# A nanobody against a Thermoprotei small nuclear ribonucleoprotein

The target, a small nuclear ribonucleoprotein from Thermoprotei: MSGENKTISPMKYLRDALNAQVYVRLKDGSEFVGILKMTDSTMNLILEDSIEVKDGKQVVAKIGKILIRGSMIQYISFTPEIAAGEAIGK

The starting nanobody: QVQLQESGGGLVQAGGSLRLSCAASGSDVEFLTSTWYRQAPGKQREWVATMLIGGTTRYASSVEGRFTLSRDNAKNTVYLQMNSLKPEDTAVYYCNLRLVVEEYWGQGTQVTVSS

The site lay mainly on the target's strands. In CDR1, the nanobody's E30 formed a salt bridge with target K62, and F31 rested on target I51, V59 and K62. Nanobody T33 and the backbone of I53, in CDR2, hydrogen-bonded to target Q21. CDR3 reached target Y23, G56 and K57, and its R98 paired with target E81 in a helix.

All structures and outcomes here were computed, so they are predictions about binding and not measurements. Numbering runs sequentially along each chain, without an antibody scheme, and mutated positions are always the nanobody's. Each mutant was built on the best design so far and compared with it.

## CDR3 and the surface around Y23

The first mutant changed L to Q at position 99 and V to S at position 100. L99 had lain against target K57, and V100 against target Y23 and G56. The pair was predicted to be deleterious. The mutant had no reliable pose, possibly because two polar side chains covered this surface poorly.

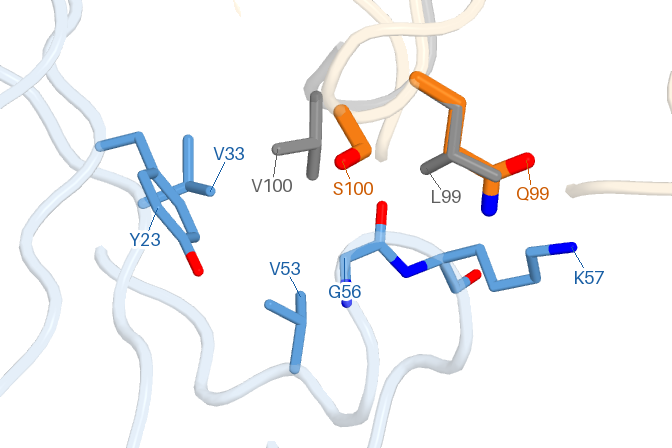
L to Q at 99 and V to S at 100, overlaid on the earlier pose near target Y23, G56 and K57, with old side chains gray, new ones orange and target residues blue. Throughout, dashed lines are the polar contacts of just the one model drawn; the text follows the consensus of the predictions, so the two can differ.

Next came Y to F at position 59, a CDR2 residue without a steady contact, and V to T at position 100, beside target Y23 and G56. These were predicted to be neutral and were not kept. F59 grazed target E86. T100 held both of valine's contacts, added target V53 and hydrogen-bonded to the G56 backbone. Threonine shares valine's branched shape, which may explain why it fitted.

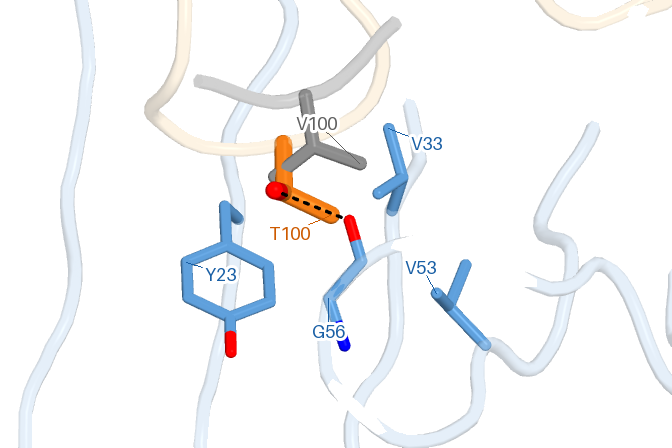
V to T at 100, with target Y23, V53 and G56.

## Q21 and the surrounding contacts

A single mutation, T to N at position 33, replaced the CDR1 side chain bonded to target Q21. It was predicted to be beneficial and was carried forward. N33 kept the hydrogen bond while the pose shifted: nanobody I53 moved its packing from target Q21 to I51, and nanobody L99 from target K57 to V33. Asparagine's longer reach may have allowed a better seating.

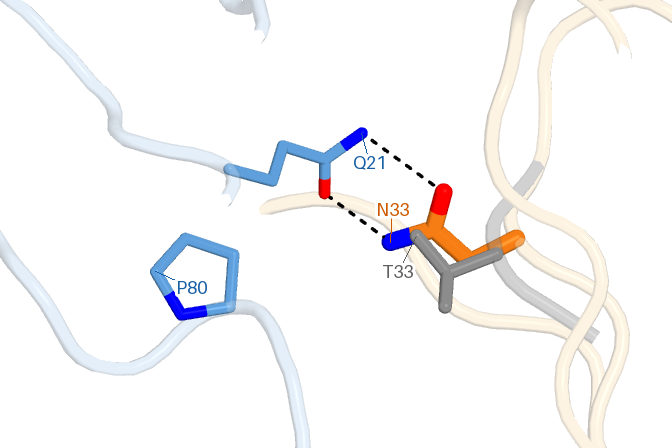
T to N at 33, with target Q21 and P80.

N to G at position 33 then removed that partner of target Q21. The mutation was predicted to be strongly deleterious, leaving no dependable pose. Glycine has no side chain to bond with and makes the backbone more flexible, and either could have mattered.

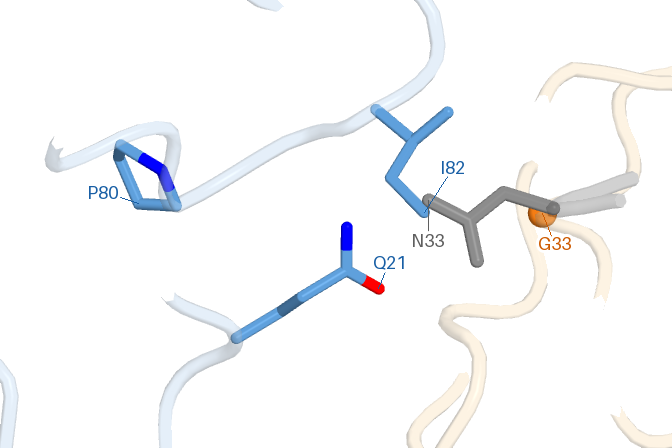
N to G at 33, with target Q21, P80 and I82.

Two leucines changed together, L to R at position 52 and L to F at position 99. L52 had packed against target Q21, I35 and E81, and L99 against target V33. The combination was predicted to be deleterious. With no trustworthy pose, the effects of added charge and added bulk could not be separated.

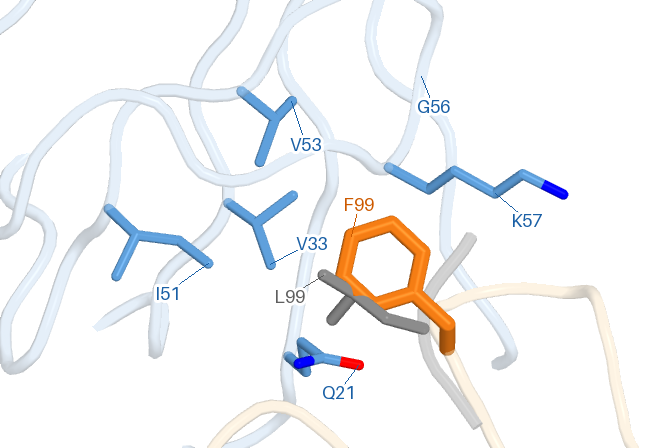
L to F at 99, with target V33, V53 and K57.

Another mutant combined N to D at position 33, the partner of target Q21, with Y to F at position 59, which had no steady contact. It was predicted to be severely deleterious and gave no clear pose. Since F59 had appeared in a neutral mutant, suspicion fell on aspartate, which trades asparagine's hydrogen-bond donor for a negative charge.

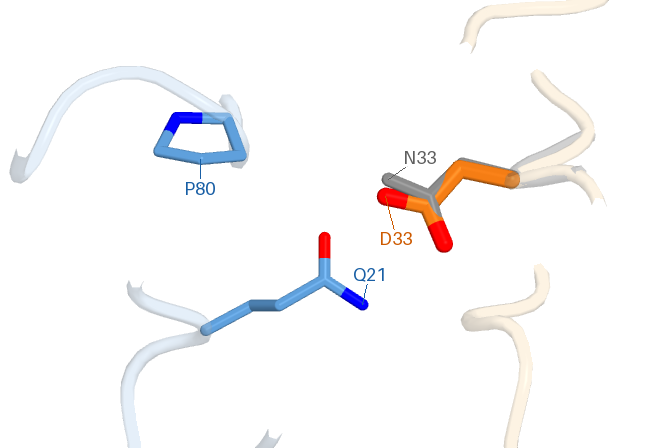
N to D at 33, overlaid on the earlier pose, with target Q21 and P80.

Three mutations followed: N to V at position 33, L to I at position 52 and I to V at position 53. The old residues had bonded to target Q21, packed on Q21, I35 and E81, and touched I51, respectively. Together they were predicted to be strongly deleterious, and the pose became uncertain. Valine cannot make asparagine's hydrogen bond, though the reshaped CDR2 could also have contributed.

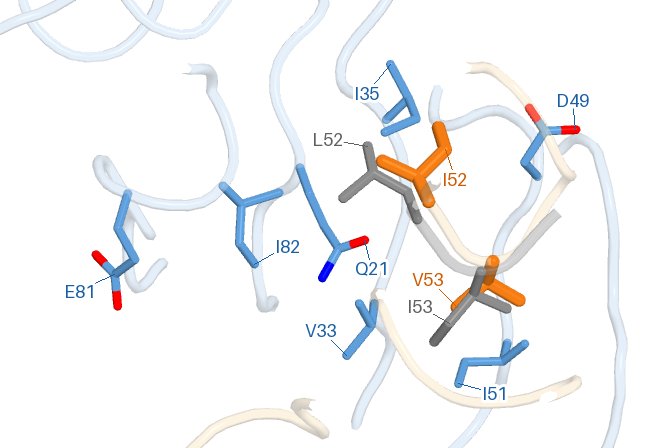
L to I at 52 and I to V at 53, with target Q21, I35 and I51.

In CDR3, R to K at position 98 came with E to L at position 102. R98 now only brushed target P80, E81 and I82, while E102 lay against target K57. This mutant, too, was predicted to be highly deleterious. No pose was convincing. Losing an acid beside a lysine was one plausible cause, but neither mutation was tested alone.

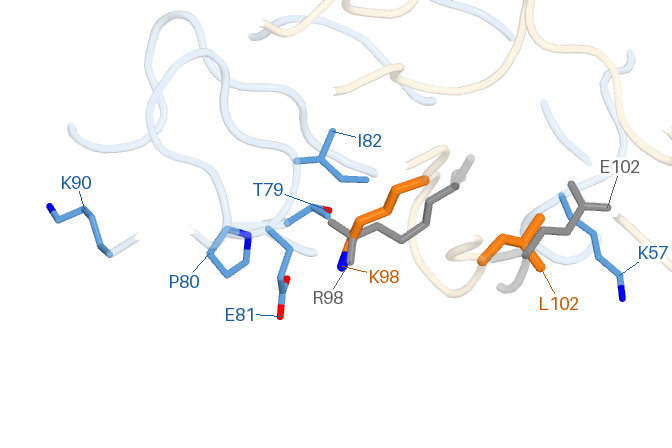
R to K at 98 and E to L at 102, with target K57, P80 and E81.

## CDR2 and the target's C-terminal stretch

The next mutant carried V to F at position 29, L to Y at position 52 and E to D at position 102. V29 had no steady partner, L52 touched target Q21, I35 and E81, and E102 touched target K57. The set was predicted to be beneficial, and all three were kept.

Y52 retained leucine's contacts, added target A20 and T79, and hydrogen-bonded to E81. F29 found no steady partner, and D102 stayed on target K57. The pose shifted, bringing framework W47 onto target E81, E86 and A87, while N33 lost its hydrogen bond and L99 left target V33. Tyrosine's ring and hydroxyl offered a likely explanation, although its share was not isolated.

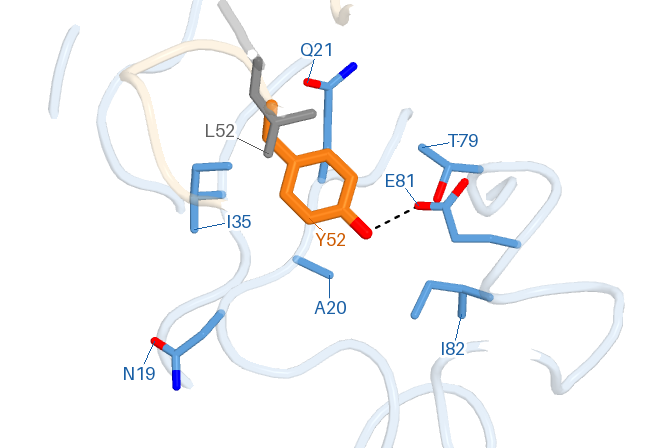
L to Y at 52, with target A20, Q21, I35, T79 and E81.

Further along CDR2 came R to K at position 58 and Y to Q at position 59. R58 had hydrogen-bonded to the backbone of target D16 and L18, and Y59 had skimmed target K90. Predicted to be beneficial, the pair joined the best design so far. K58 packed against target A20, I82, A87 and K90 and bonded to the K90 backbone, whereas Q59 remained peripheral. Nanobody V101 lost its backbone bond and packing with target G56. Lysine's slim chain may have suited its new surroundings, but Q59 could also have helped.

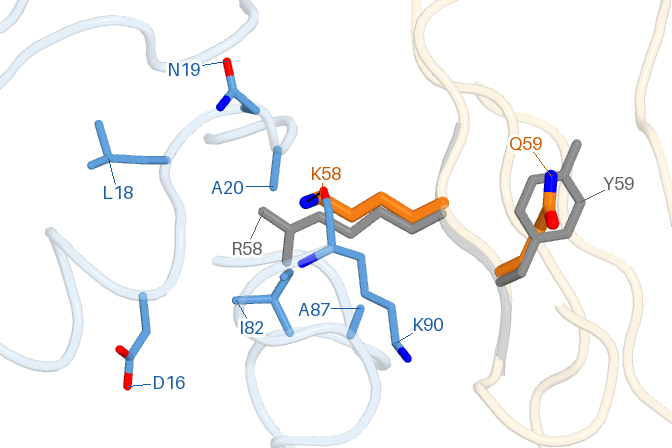
R to K at 58 and Y to Q at 59, with target D16, L18, A20, I82, A87 and K90.

## The edge near I35 and D49

L to K at position 32 was paired with G to S at position 54. L32 had no steady contact, and G54 just reached target D49. The result was predicted to be neutral, so neither was retained. S54 packed on target I35 and D49, while K32 had no steady partner. Nanobody N33 and V101 regained their bonds to target Q21 and G56, but E30 lost its salt bridge, so gains and losses may have cancelled.

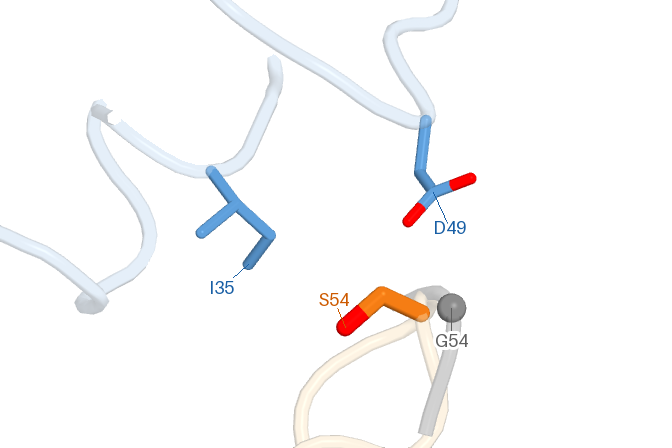
G to S at 54 in the double mutant, with target I35 and D49.

G to S at position 54 was then made alone, again replacing the light touch on target D49. By itself it was predicted to be deleterious. Serine made the same contacts with target I35 and D49, so these did not explain the difference. Glycine may suit the loop's shape better, with K32 somehow offsetting the cost in the double mutant.

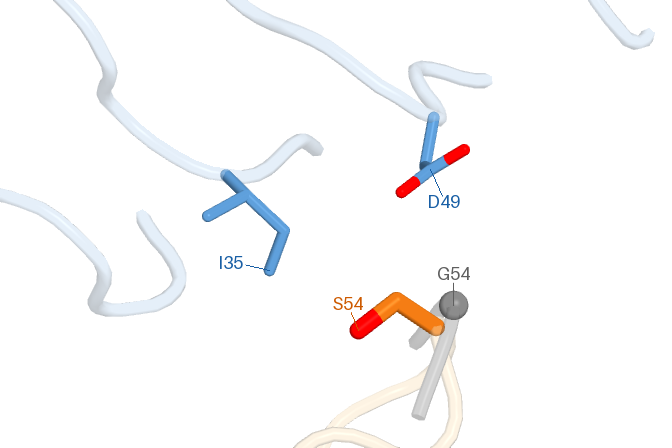
G to S at 54 alone, with target I35 and D49.

## The surface around A20, Q21 and E81

One mutant combined Y to L at position 52, R to M at position 98 and L to I at position 99. Y52 had spanned target A20, Q21, I35, T79 and E81, R98 had rested on target P80, and L99 on target V53 and K57. The trio was predicted to be strongly deleterious and yielded no settled pose. Leucine could not supply tyrosine's bond to E81, but the CDR3 mutations shared the suspicion.

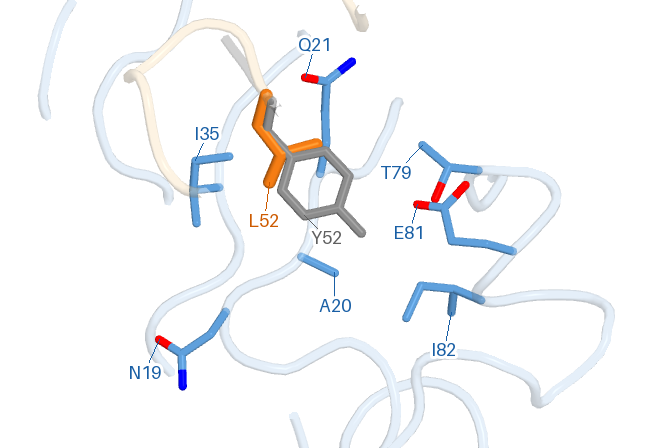
Y to L at 52, overlaid on the earlier pose, with target Q21, I35 and E81.

N to D at position 33 was tried on its own, with N33 now only grazing target Q21 and T79. Despite that light contact, it was predicted to be very deleterious, with no reliable pose. The similar shapes of the two residues pointed to charge, perhaps poorly hydrated here or repelled by target E81.

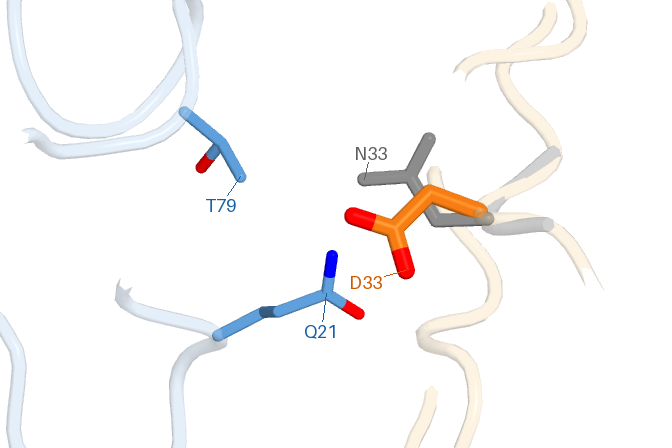
N to D at 33, overlaid on the earlier pose, with target Q21 and T79.

Y to D at position 52 replaced the ring that covered target I35 and bonded to E81. This was predicted to be severely deleterious. No clear pose emerged, but a short acid would be expected both to lose the packing and to repel E81.

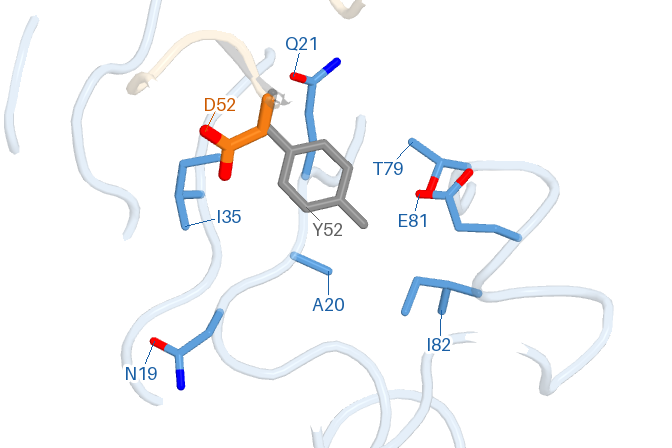
Y to D at 52, overlaid on the earlier pose, with target Q21, I35 and E81.

Y to H at position 52 came with K to D at position 58, altering the residues bonded to target E81 and the K90 backbone. The pair was predicted to be strongly deleterious, and its placement was uncertain. Histidine has less reach than tyrosine, and aspartate cannot donate lysine's hydrogen bond, so either could have been responsible.

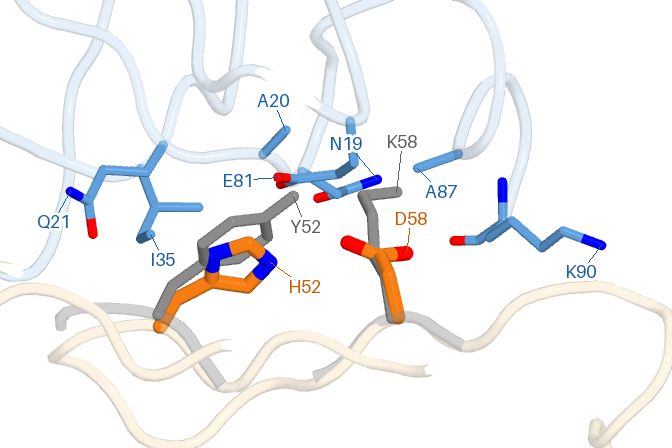
Y to H at 52 and K to D at 58, overlaid on the earlier pose, with target A20, E81, A87 and K90.

Y to L at position 52 returned alongside V to L at position 101. Y52 had bridged target I35 and E81, whereas V101 scarcely met target G56. This mutant was also predicted to be highly deleterious and lacked a dependable pose. Leucine had served at 52 earlier, so the shifted pose may have come to rely on tyrosine, though L101 was not ruled out.

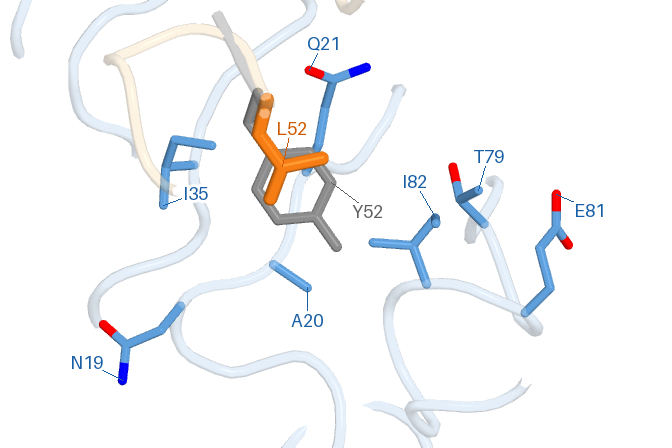
Y to L at 52, with target A20, Q21, I35 and E81.

Y to W at position 52, R to Y at position 98 and L to R at position 99 were made together. The old residues had touched the target's patch around I35 and E81, its P80, and its V53 and K57, respectively. The mutations were predicted to be strongly deleterious, again without a credible pose. Tryptophan might have crowded the site, or R99 might have repelled target K57.

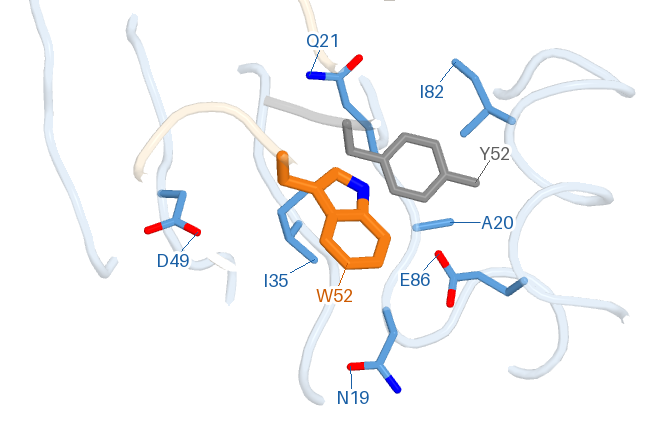
Y to W at 52, with target Q21, I35 and I82.

K to V at position 58 replaced the side chain lying on target A20, I82, A87 and K90. It was predicted to be severely deleterious. V58 only brushed target E81 and I88, and the bond to the K90 backbone was gone. Nanobody V101 recovered its contacts with target G56, which did not compensate. Position 58 appeared to need length and a hydrogen-bond donor, which lysine and arginine both offer.

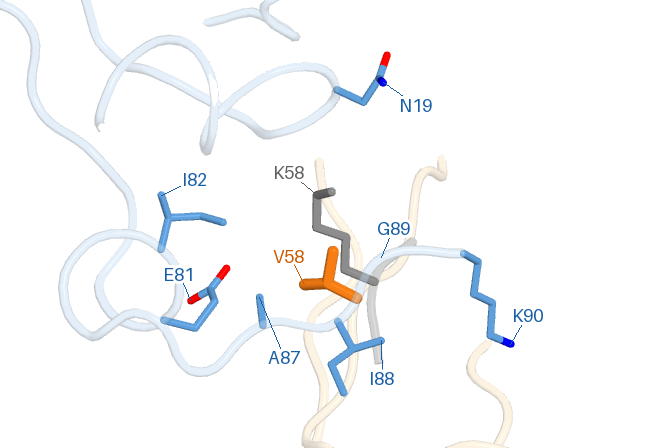
K to V at 58, with target E81, I82, A87 and K90.

## What this target wants from a binder

The best design overall carried F29, N33, Y52, K58, Q59 and D102: QVQLQESGGGLVQAGGSLRLSCAASGSDFEFLNSTWYRQAPGKQREWVATMYIGGTTKQASSVEGRFTLSRDNAKNTVYLQMNSLKPEDTAVYYCNLRLVVDEYWGQGTQVTVSS

It was predicted to bind far better than the starting nanobody, with moderate confidence in the modelled interface.

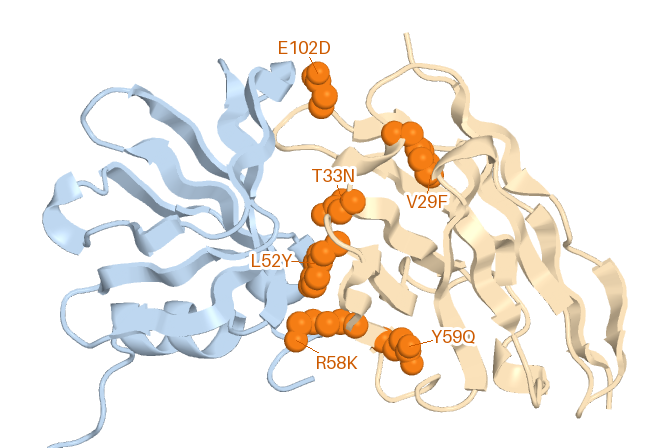
The whole final complex, with the target pale blue, the nanobody pale orange and side chains that differ from the start as orange spheres.

The predictions favored an interface built around CDR2. Position 52 was best served by tyrosine, packing across target A20, Q21 and I35 while bonding to E81. Position 58 favored a long donor, with lysine reaching the target's K90 backbone. Position 33 favored an uncharged polar residue, especially asparagine, even when its contact was light.

Around these, nanobody F31, W47, I53, L99 and V100 supplied hydrophobic packing, the I53 backbone bonded to target Q21, and the acids E30 and D102 sat beside target K62 and K57. Their individual contributions were not isolated, though threonine appeared tolerable at 100.

The predictions argued against aspartate at 33 or 52, glycine at 33, valine at 58 and serine alone at 54. Less specifically, they disfavored every combination that replaced L99 or R98. Additional contacts did not by themselves make a design better.